User: Which surface of the target does this minibinder cover? The target is a CinA family protein from Propionibacteriaceae.

Target: MTEDDGDEELRSAAADLLAALAREGLTLGCCESLTGGLLAATITDVPGASRSFRGGLVTYASDLKCSLVGLEPEHVAEHGVITAHTARTMAQGARRVLGCDLAIACTGVAGPDPQDGAQVGTVWLSVAGPWGASDHLLQLDGDRQCIRRITVLEGIRRAREELLAGPRSGRSTAGSVRTDTGRSTLK

Starting binder: MVEVEELPDGSLLLRIRLADGSVVEARVSDRGVSQRFPPDQSEIVEKLRPELVAFARRVYREYKARR

Predicted structure:
Amino acid sequence: MTEDDGDEELRSAAADLLAALAREGLTLGCCESLTGGLLAATITDVPGASRSFRGGLVTYASDLKCSLVGLEPEHVAEHGVITAHTARTMAQGARRVLGCDLAIACTGVAGPDPQDGAQVGTVWLSVAGPWGASDHLLQLDGDRQCIRRITVLEGIRRAREELLAGPRSGRSTAGSVRTDTGRSTLK
Amino acid sequence: MVEVEELPDGSLLLRIRLADGSVVEARVSDRGVSQRFPPDQSEIVEKLRPELVAFARRVYREYKARR
Repeated sequence: MTEDDGDEELRSAAADLLAALAREGLTLGCCESLTGGLLAATITDVPGASRSFRGGLVTYASDLKCSLVGLEPEHVAEHGVITAHTARTMAQGARRVLGCDLAIACTGVAGPDPQDGAQVGTVWLSVAGPWGASDHLLQLDGDRQCIRRITVLEGIRRAREELLAGPRSGRSTAGSVRTDTGRSTLK
Repeated sequence: MVEVEELPDGSLLLRIRLADGSVVEARVSDRGVSQRFPPDQSEIVEKLRPELVAFARRVYREYKARR
């Protein structure tokens, strides 16, 4: 990892997450696919990361998602691995396997070619914690390196948000917000 | 019903109420669009993705044009 502008953004986000984890006495793990270990590497670039970070899994091959984190082979056969269920299963499995409180998982298409019917830049991201899981669908721009780096950044940022919001209302991931502003219904 | 909030990094946070009453959070920036959703709504979010992404990108362009 270089010290370029993008690298500093990642390191700063990782440092913020690790500081928040340390304040709460909580541990972190991850389960990566398209990012190939970049998420774990970004976290461990921060001195002192071992206080909170327990480790990660790189379930790059589809069958490793089944054997290591419990994804159903039937799901893979029917839907492939670029799915919300896959990301959530990876995050929940990482919590179990690594014995960590919070886990970040991602599966998606970094390119240059599409995969499993999903376009380049499609990434499913899940953050699992003791309060439940928060799931996200990303549509990212850029080349393979950009997509991988932005996925890592988003994962770290969403994990920090979940940590900070986790005890807030109990059902934060499905919360409803009403406003007097205009509304938009898709379709 | 759409709420729009500018975040410190210059991205926009959109909170969009779907027809079934659930709320999807979307964030949009030069880097792309990110949608948060309840675990049981991934199929609906996937089906609405083209319209939601197009809407979010249009709102973002219009917001940046005012600066």

Model: It covers an exposed strand edge and the helices on either side. The binder's fourth strand pairs with the target's, making backbone hydrogen bonds from binder V33, Q35 and F37 to target Q139, L137 and D135. On one side, the binder's helix lies over target W124 and L137, near R88. On the other is a charged target helix bearing E154, R157, R158, E161 and E162. Every structure and binding outcome discussed here is computed, not measured.

User: If the binder gets D30S and R36K, what outcome would you anticipate?

Model: A predicted improvement, and both edits carry forward. Binder position 30, in a loop, only grazes target D141 either way, though serine removes a negative charge near that aspartate. On the pairing strand, K36 keeps the arginine's contact with target H136 and salt bridge to E162, but loses its hydrogen bond to S134. The binder repositions, and its S42 gains hydrogen bonds to target R88 and D135. Neither edit can be credited separately.

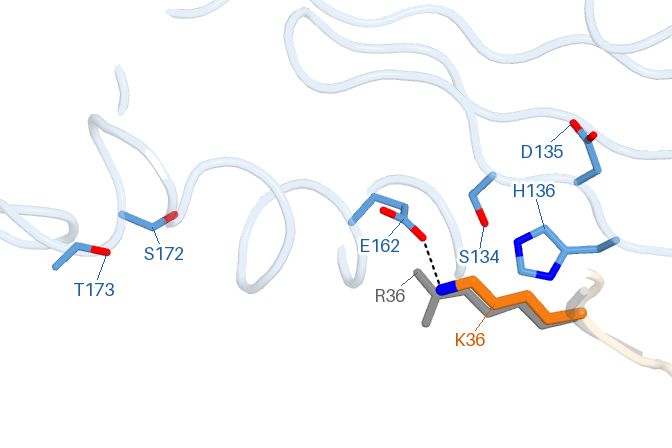
R36K near target S134, D135, H136 and E162, with the old side chain gray, the new one orange and target residues blue. Only one of the repeated predictions is pictured each time, with dashes for its possible hydrogen bonds; the text goes by what most predictions agree on, which may be fewer bonds.

User: Is the P39K variant a poorer binder than the best design so far?

Model: Yes, it is predicted to be poorer. P39, at the start of the binder's helix, brushes target R88 and A133. Lysine lies against R88, bringing two positive charges together. The binder shifts, losing its E43 salt bridge to R88 and the contacts of S42 and V45 with target W124. Repulsion may contribute in this setting, as may losing proline's rigidity.

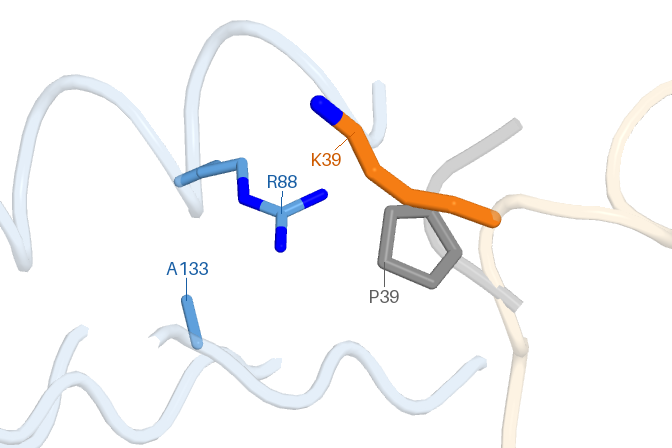
P39K beside target R88 and A133.

User: What do D9A and L48S do to binding?

Model: They weaken predicted binding. Alanine removes the salt bridge from binder loop residue D9 to target R157. In the binder's helix, L48 rests against target L137, which the small, polar serine hardly reaches. The binder moves, and its S42 and V45 leave target W124. Lost hydrophobic cover is a plausible cause, but the edits are not separated.

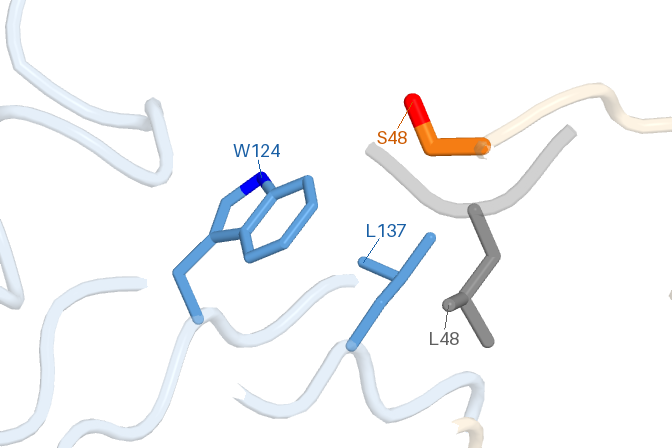
L48S near target W124 and L137, with the old binder laid onto the new pose.

User: Suppose I introduce R27A and L48A. What happens?

Model: Predicted binding decreases sharply. R27, on the binder's third strand, lies along target R158 and forms a salt bridge with E161; alanine does neither. A48 only skims target L137 and Q139, and binder V45 loses W124 as the binder moves. Shortening side chains on both sides of the paired strands probably removes too much support.

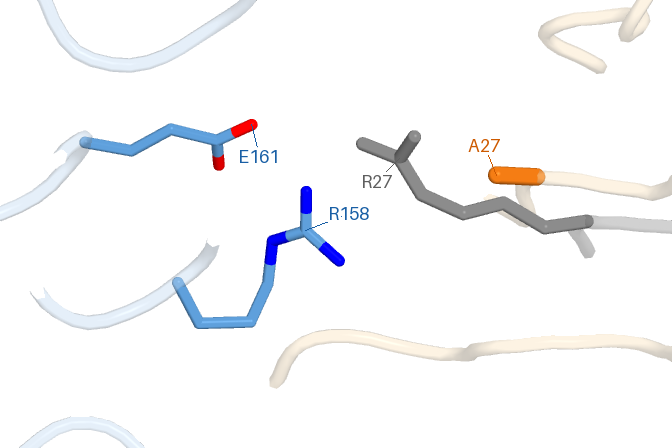
R27A near target R158 and E161.

User: Is the E46I variant an improvement or a regression?

Model: A large predicted regression, with no reliable placement of the binder on the target. E46, in the binder's helix, makes only a glancing contact with target L137, so its contacts do not explain a loss this large.

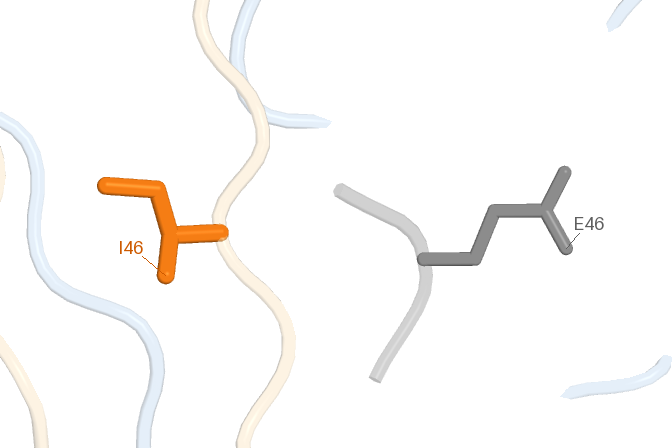
E46I, with the variant laid onto the earlier design's pose and no target residue close enough to be drawn.

User: What would you expect from S34V with Q35A?

Model: A decline in predicted binding. Both sit on the binder's pairing strand. S34 touches target L138, while valine also reaches H136 and E154, and A35 keeps the backbone hydrogen bond to L137. However, the binder shifts and loses links from its D9 to target R157 and its S42 to R88. Valine may suit the polar surroundings of E154 poorly, or alanine may support the strand less well.

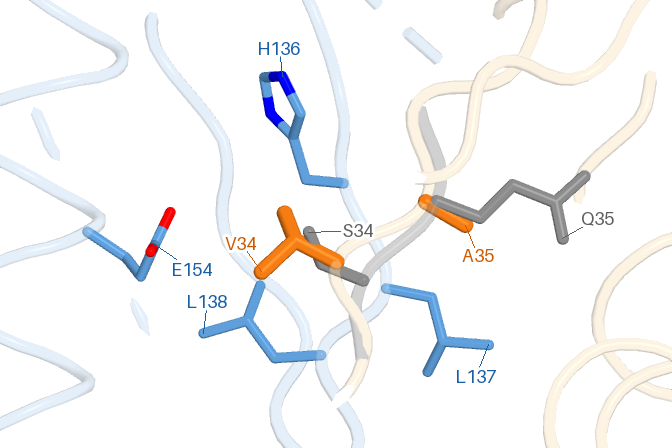
S34V and Q35A beside target H136, L137, L138 and E154.

User: Does R27Y make a poorer binder?

Model: No, an equivalent one in the predictions, so the edit is not kept. Tyrosine still lies against target R158 and replaces the salt bridge to E161 with a hydrogen bond. Binder position 27 apparently does not need a positive charge.

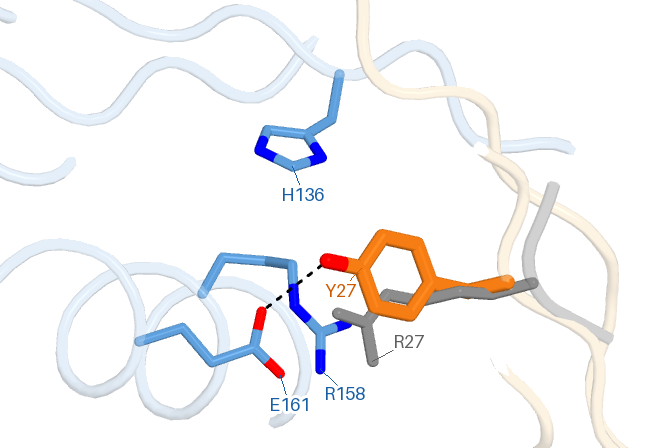
R27Y near target H136, R158 and E161.

User: What do R27E and S42K do together?

Model: They greatly weaken predicted binding. E27 trades the salt bridge to target E161 for one to R158, a reasonable charge match. Binder S42 touches target W124 and hydrogen-bonds to R88 and D135, whereas lysine finds no lasting partner, and the binder is displaced. A long, positive side chain near R88 is the likelier problem, though this variant cannot establish that.

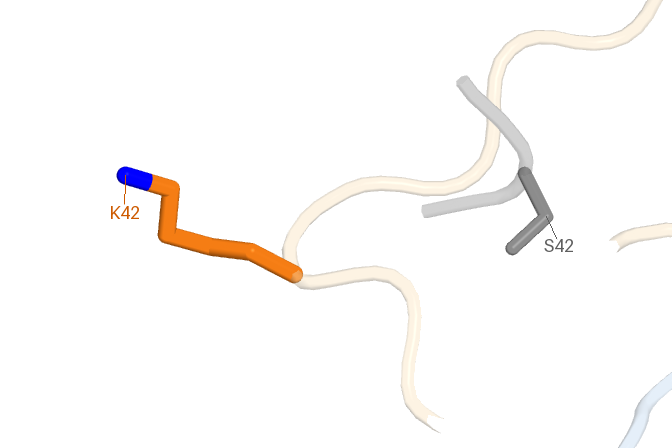
S42K, with the old binder laid onto the new pose and no target residue close enough to be drawn.

User: Say I introduce E46K and L48K. What happens to binding?

Model: It decreases in the predictions. Both binder helix positions lose touch with target L137, a faint contact for E46 and a firmer one for L48. The binder moves, and its S42 loses target R88 and W124. Lysine is probably a poor substitute against a hydrophobic patch, although every replacement of L48 comes with another edit.

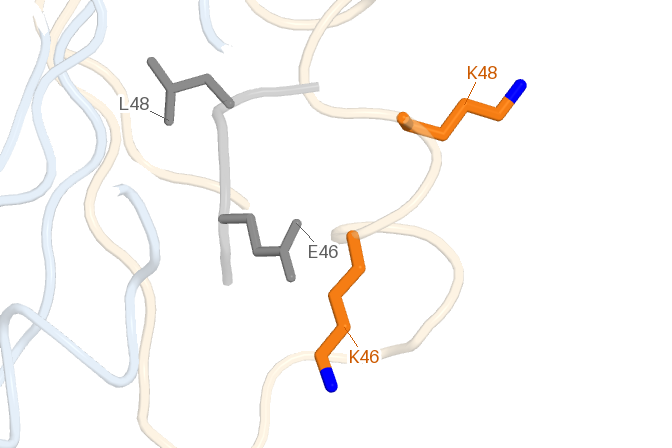
L48K and E46K, with the old binder laid onto the new pose and no target residue close enough to be drawn.

User: Is Q35I an improvement or a regression over the best design so far?

Model: A predicted improvement, and it carries forward. Isoleucine keeps the backbone hydrogen bond to target L137 and adds side-chain packing against it. Branched and hydrophobic, it suits both a strand and a leucine neighbour, which probably explains the gain. Binder S34 also acquires hydrogen bonds to target E154 and R158. The links from binder D9 to R157 and S42 to R88 disappear, so neither seems indispensable.

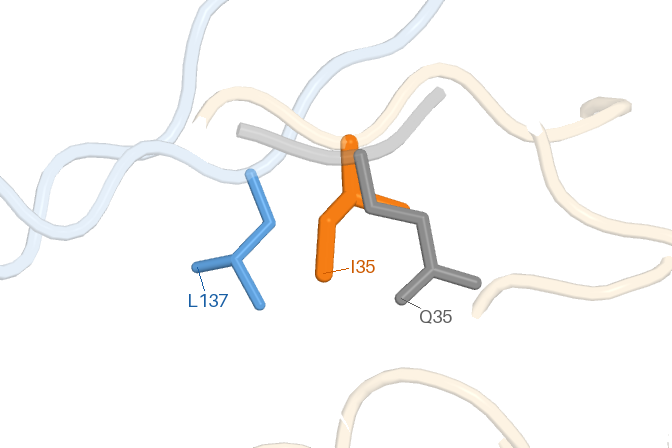
Q35I beside target L137.

User: What outcome would you anticipate for R27L with F37Y?

Model: A predicted decline. Binder L27 loses the salt bridge to target E161 and only brushes E154 and R158. Y37 keeps phenylalanine's backbone bond to target D135 and its packing with W124, H136 and L137, but loses A84. Binder P39 also leaves target R88. The added hydroxyl may fit badly, or leucine may be unsuited to the charged helix.

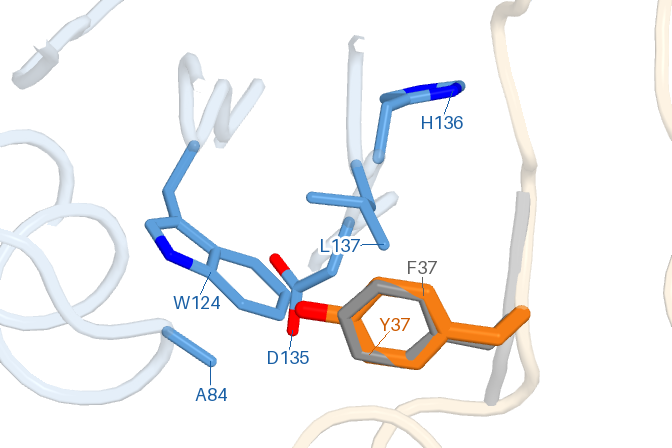
F37Y among target A84, W124, D135, H136 and L137.

User: With I35 in place, is P39K a poorer binder than the best design so far?

Model: Yes, poorer by prediction. Here binder P39 rests against target R88, and lysine keeps only a trace of that contact. Binder F37 also loses target H136. Proline seems to seat the start of the helix better in this design.

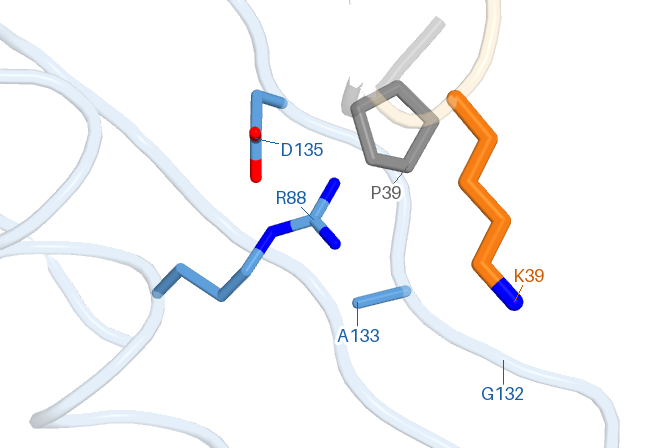
P39K near target R88, G132, A133 and D135.

User: What do P38T and R49A do to binding?

Model: They strengthen predicted binding, and both are kept. In the binder loop before the helix, P38 has no lasting target contact, while threonine lightly touches D135. In the helix, alanine gives up most of R49's contact with target L137. Binder S42 regains its hydrogen bond to target R88. A freer loop or less bulk might let the helix settle, but the contacts do not show which edit helps.

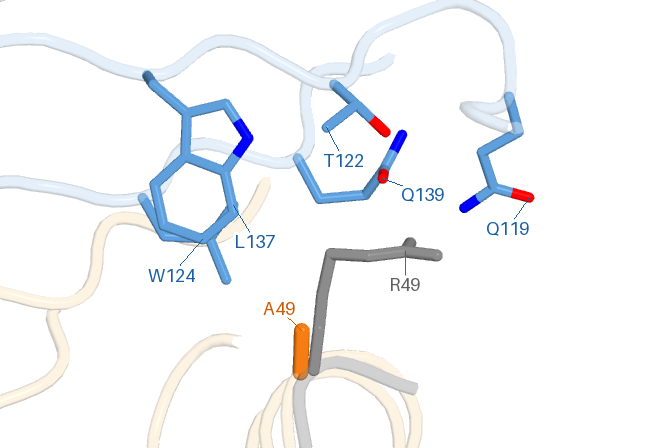
R49A near target Q119, T122, W124, L137 and Q139.

User: Suppose I now add R27E and P39K. What happens?

Model: Predicted binding stays put, and neither is kept. Binder E27 forms salt bridges with target R157 and R158 but sits near the like-charged E161. Binder K39 maintains proline's contact with target R88, and K36 gains a salt bridge to E161. Lysine at 39 is tolerated in this combination, so its cost seems to depend on context.

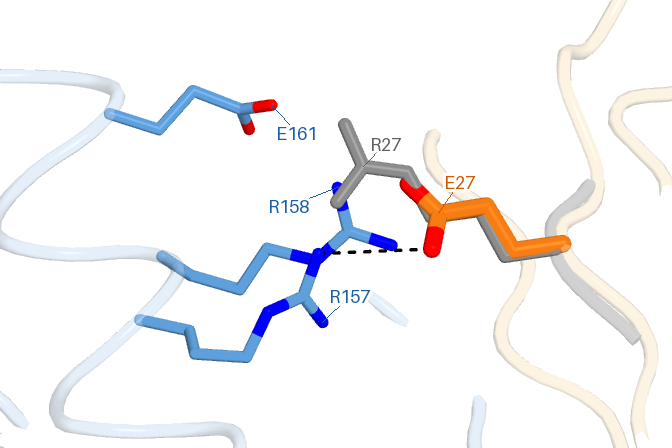
R27E near target R157, R158 and E161.

User: Is R27E alone an improvement or a regression?

Model: Neither; it is predicted to perform on par and is not adopted. Glutamate again pairs with target R157 and R158 and loses the attraction to E161. Since this surface offers both charges, either sign probably finds a partner and an unfavorable neighbour. That also points toward S42K as the main trouble in the earlier pairing, although the background differs.

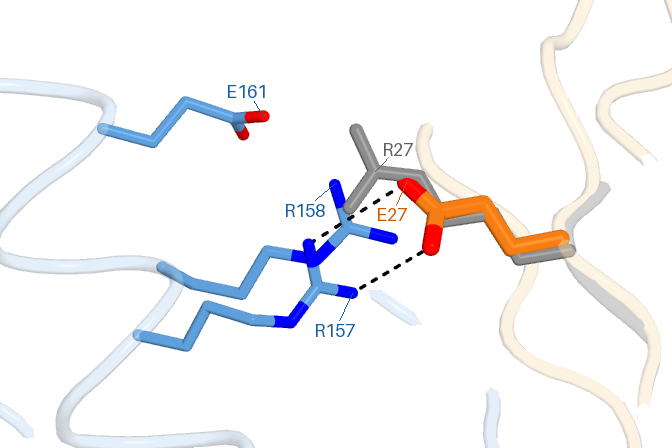
R27E on its own, beside target R157, R158 and E161.

User: What would you expect from A19P?

Model: Essentially no change in predicted binding, so it is left out. Position 19 lies in a binder loop, and neither alanine nor proline makes a lasting contact with the target.

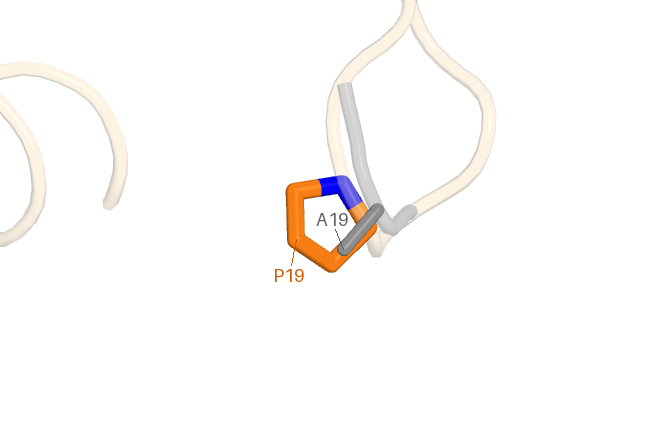
A19P, with no target residue close enough to be drawn.

User: Do P39K and E43P make a poorer binder?

Model: No, an equivalent one by prediction, and the best design so far stands. Binder K39 touches target R88 as proline does, while position 43 in the binder's helix stays clear of the target with either residue. Both tolerated P39K variants contain T38 and A49, which may make the difference, but each also has a second edit.

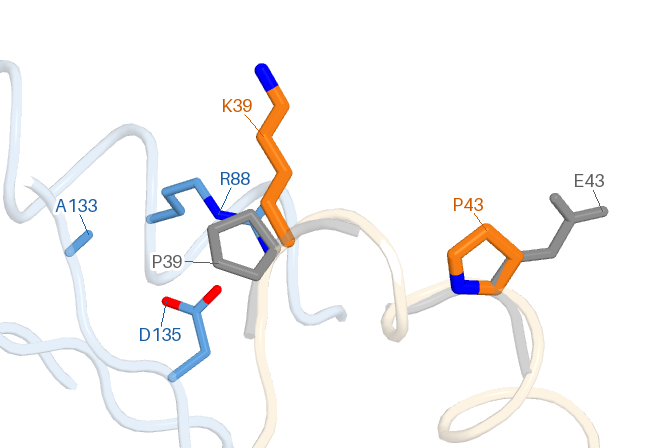
P39K and E43P near target R88, A133 and D135.

User: Which design is best overall?

Model: The one carrying D30S, Q35I, R36K, P38T and R49A. It is predicted to bind far better than the start, with a confidently modelled interface.

Final binder: MVEVEELPDGSLLLRIRLADGSVVEARVSSRGVSIKFTPDQSEIVEKLAPELVAFARRVYREYKARR

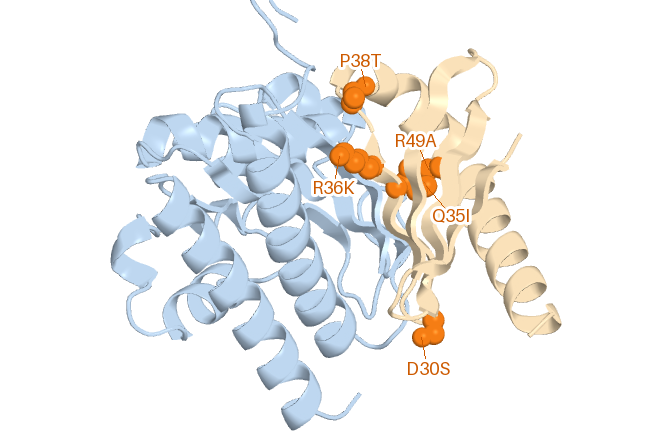
The whole final complex, with the target pale blue, the binder pale orange and side chains that differ from the start as orange spheres.

User: What does this target want from a binder?

Model: The predictions favor a strand paired with the target's exposed edge, through backbone bonds from binder positions 31, 33, 35 and 37 to target D141, Q139, L137 and D135. They favor hydrophobic cover over target L137 and W124, supplied by binder I35, F37 and V45. Isoleucine at 35 is the only gain traced to a single edit.

Polar binder residues surround that core: S34 meets target E154 and R158, S42 meets R88, and R31, K36 and R57 form salt bridges with E9, E162 and D141. Binder E46 ends up against target W124 and hydrogen-bonded to the backbone of A84. Position 27 accepts arginine, tyrosine or glutamate, all able to make polar contacts with the charged helix, while proline is the safer choice at 39.

The clearest edit to avoid is E46I. On the less certain evidence of paired edits, the predictions also disfavor lysine at 42, shrinking or charging L48, valine at 34 with alanine at 35, tyrosine at 37, and alanine or leucine at 27.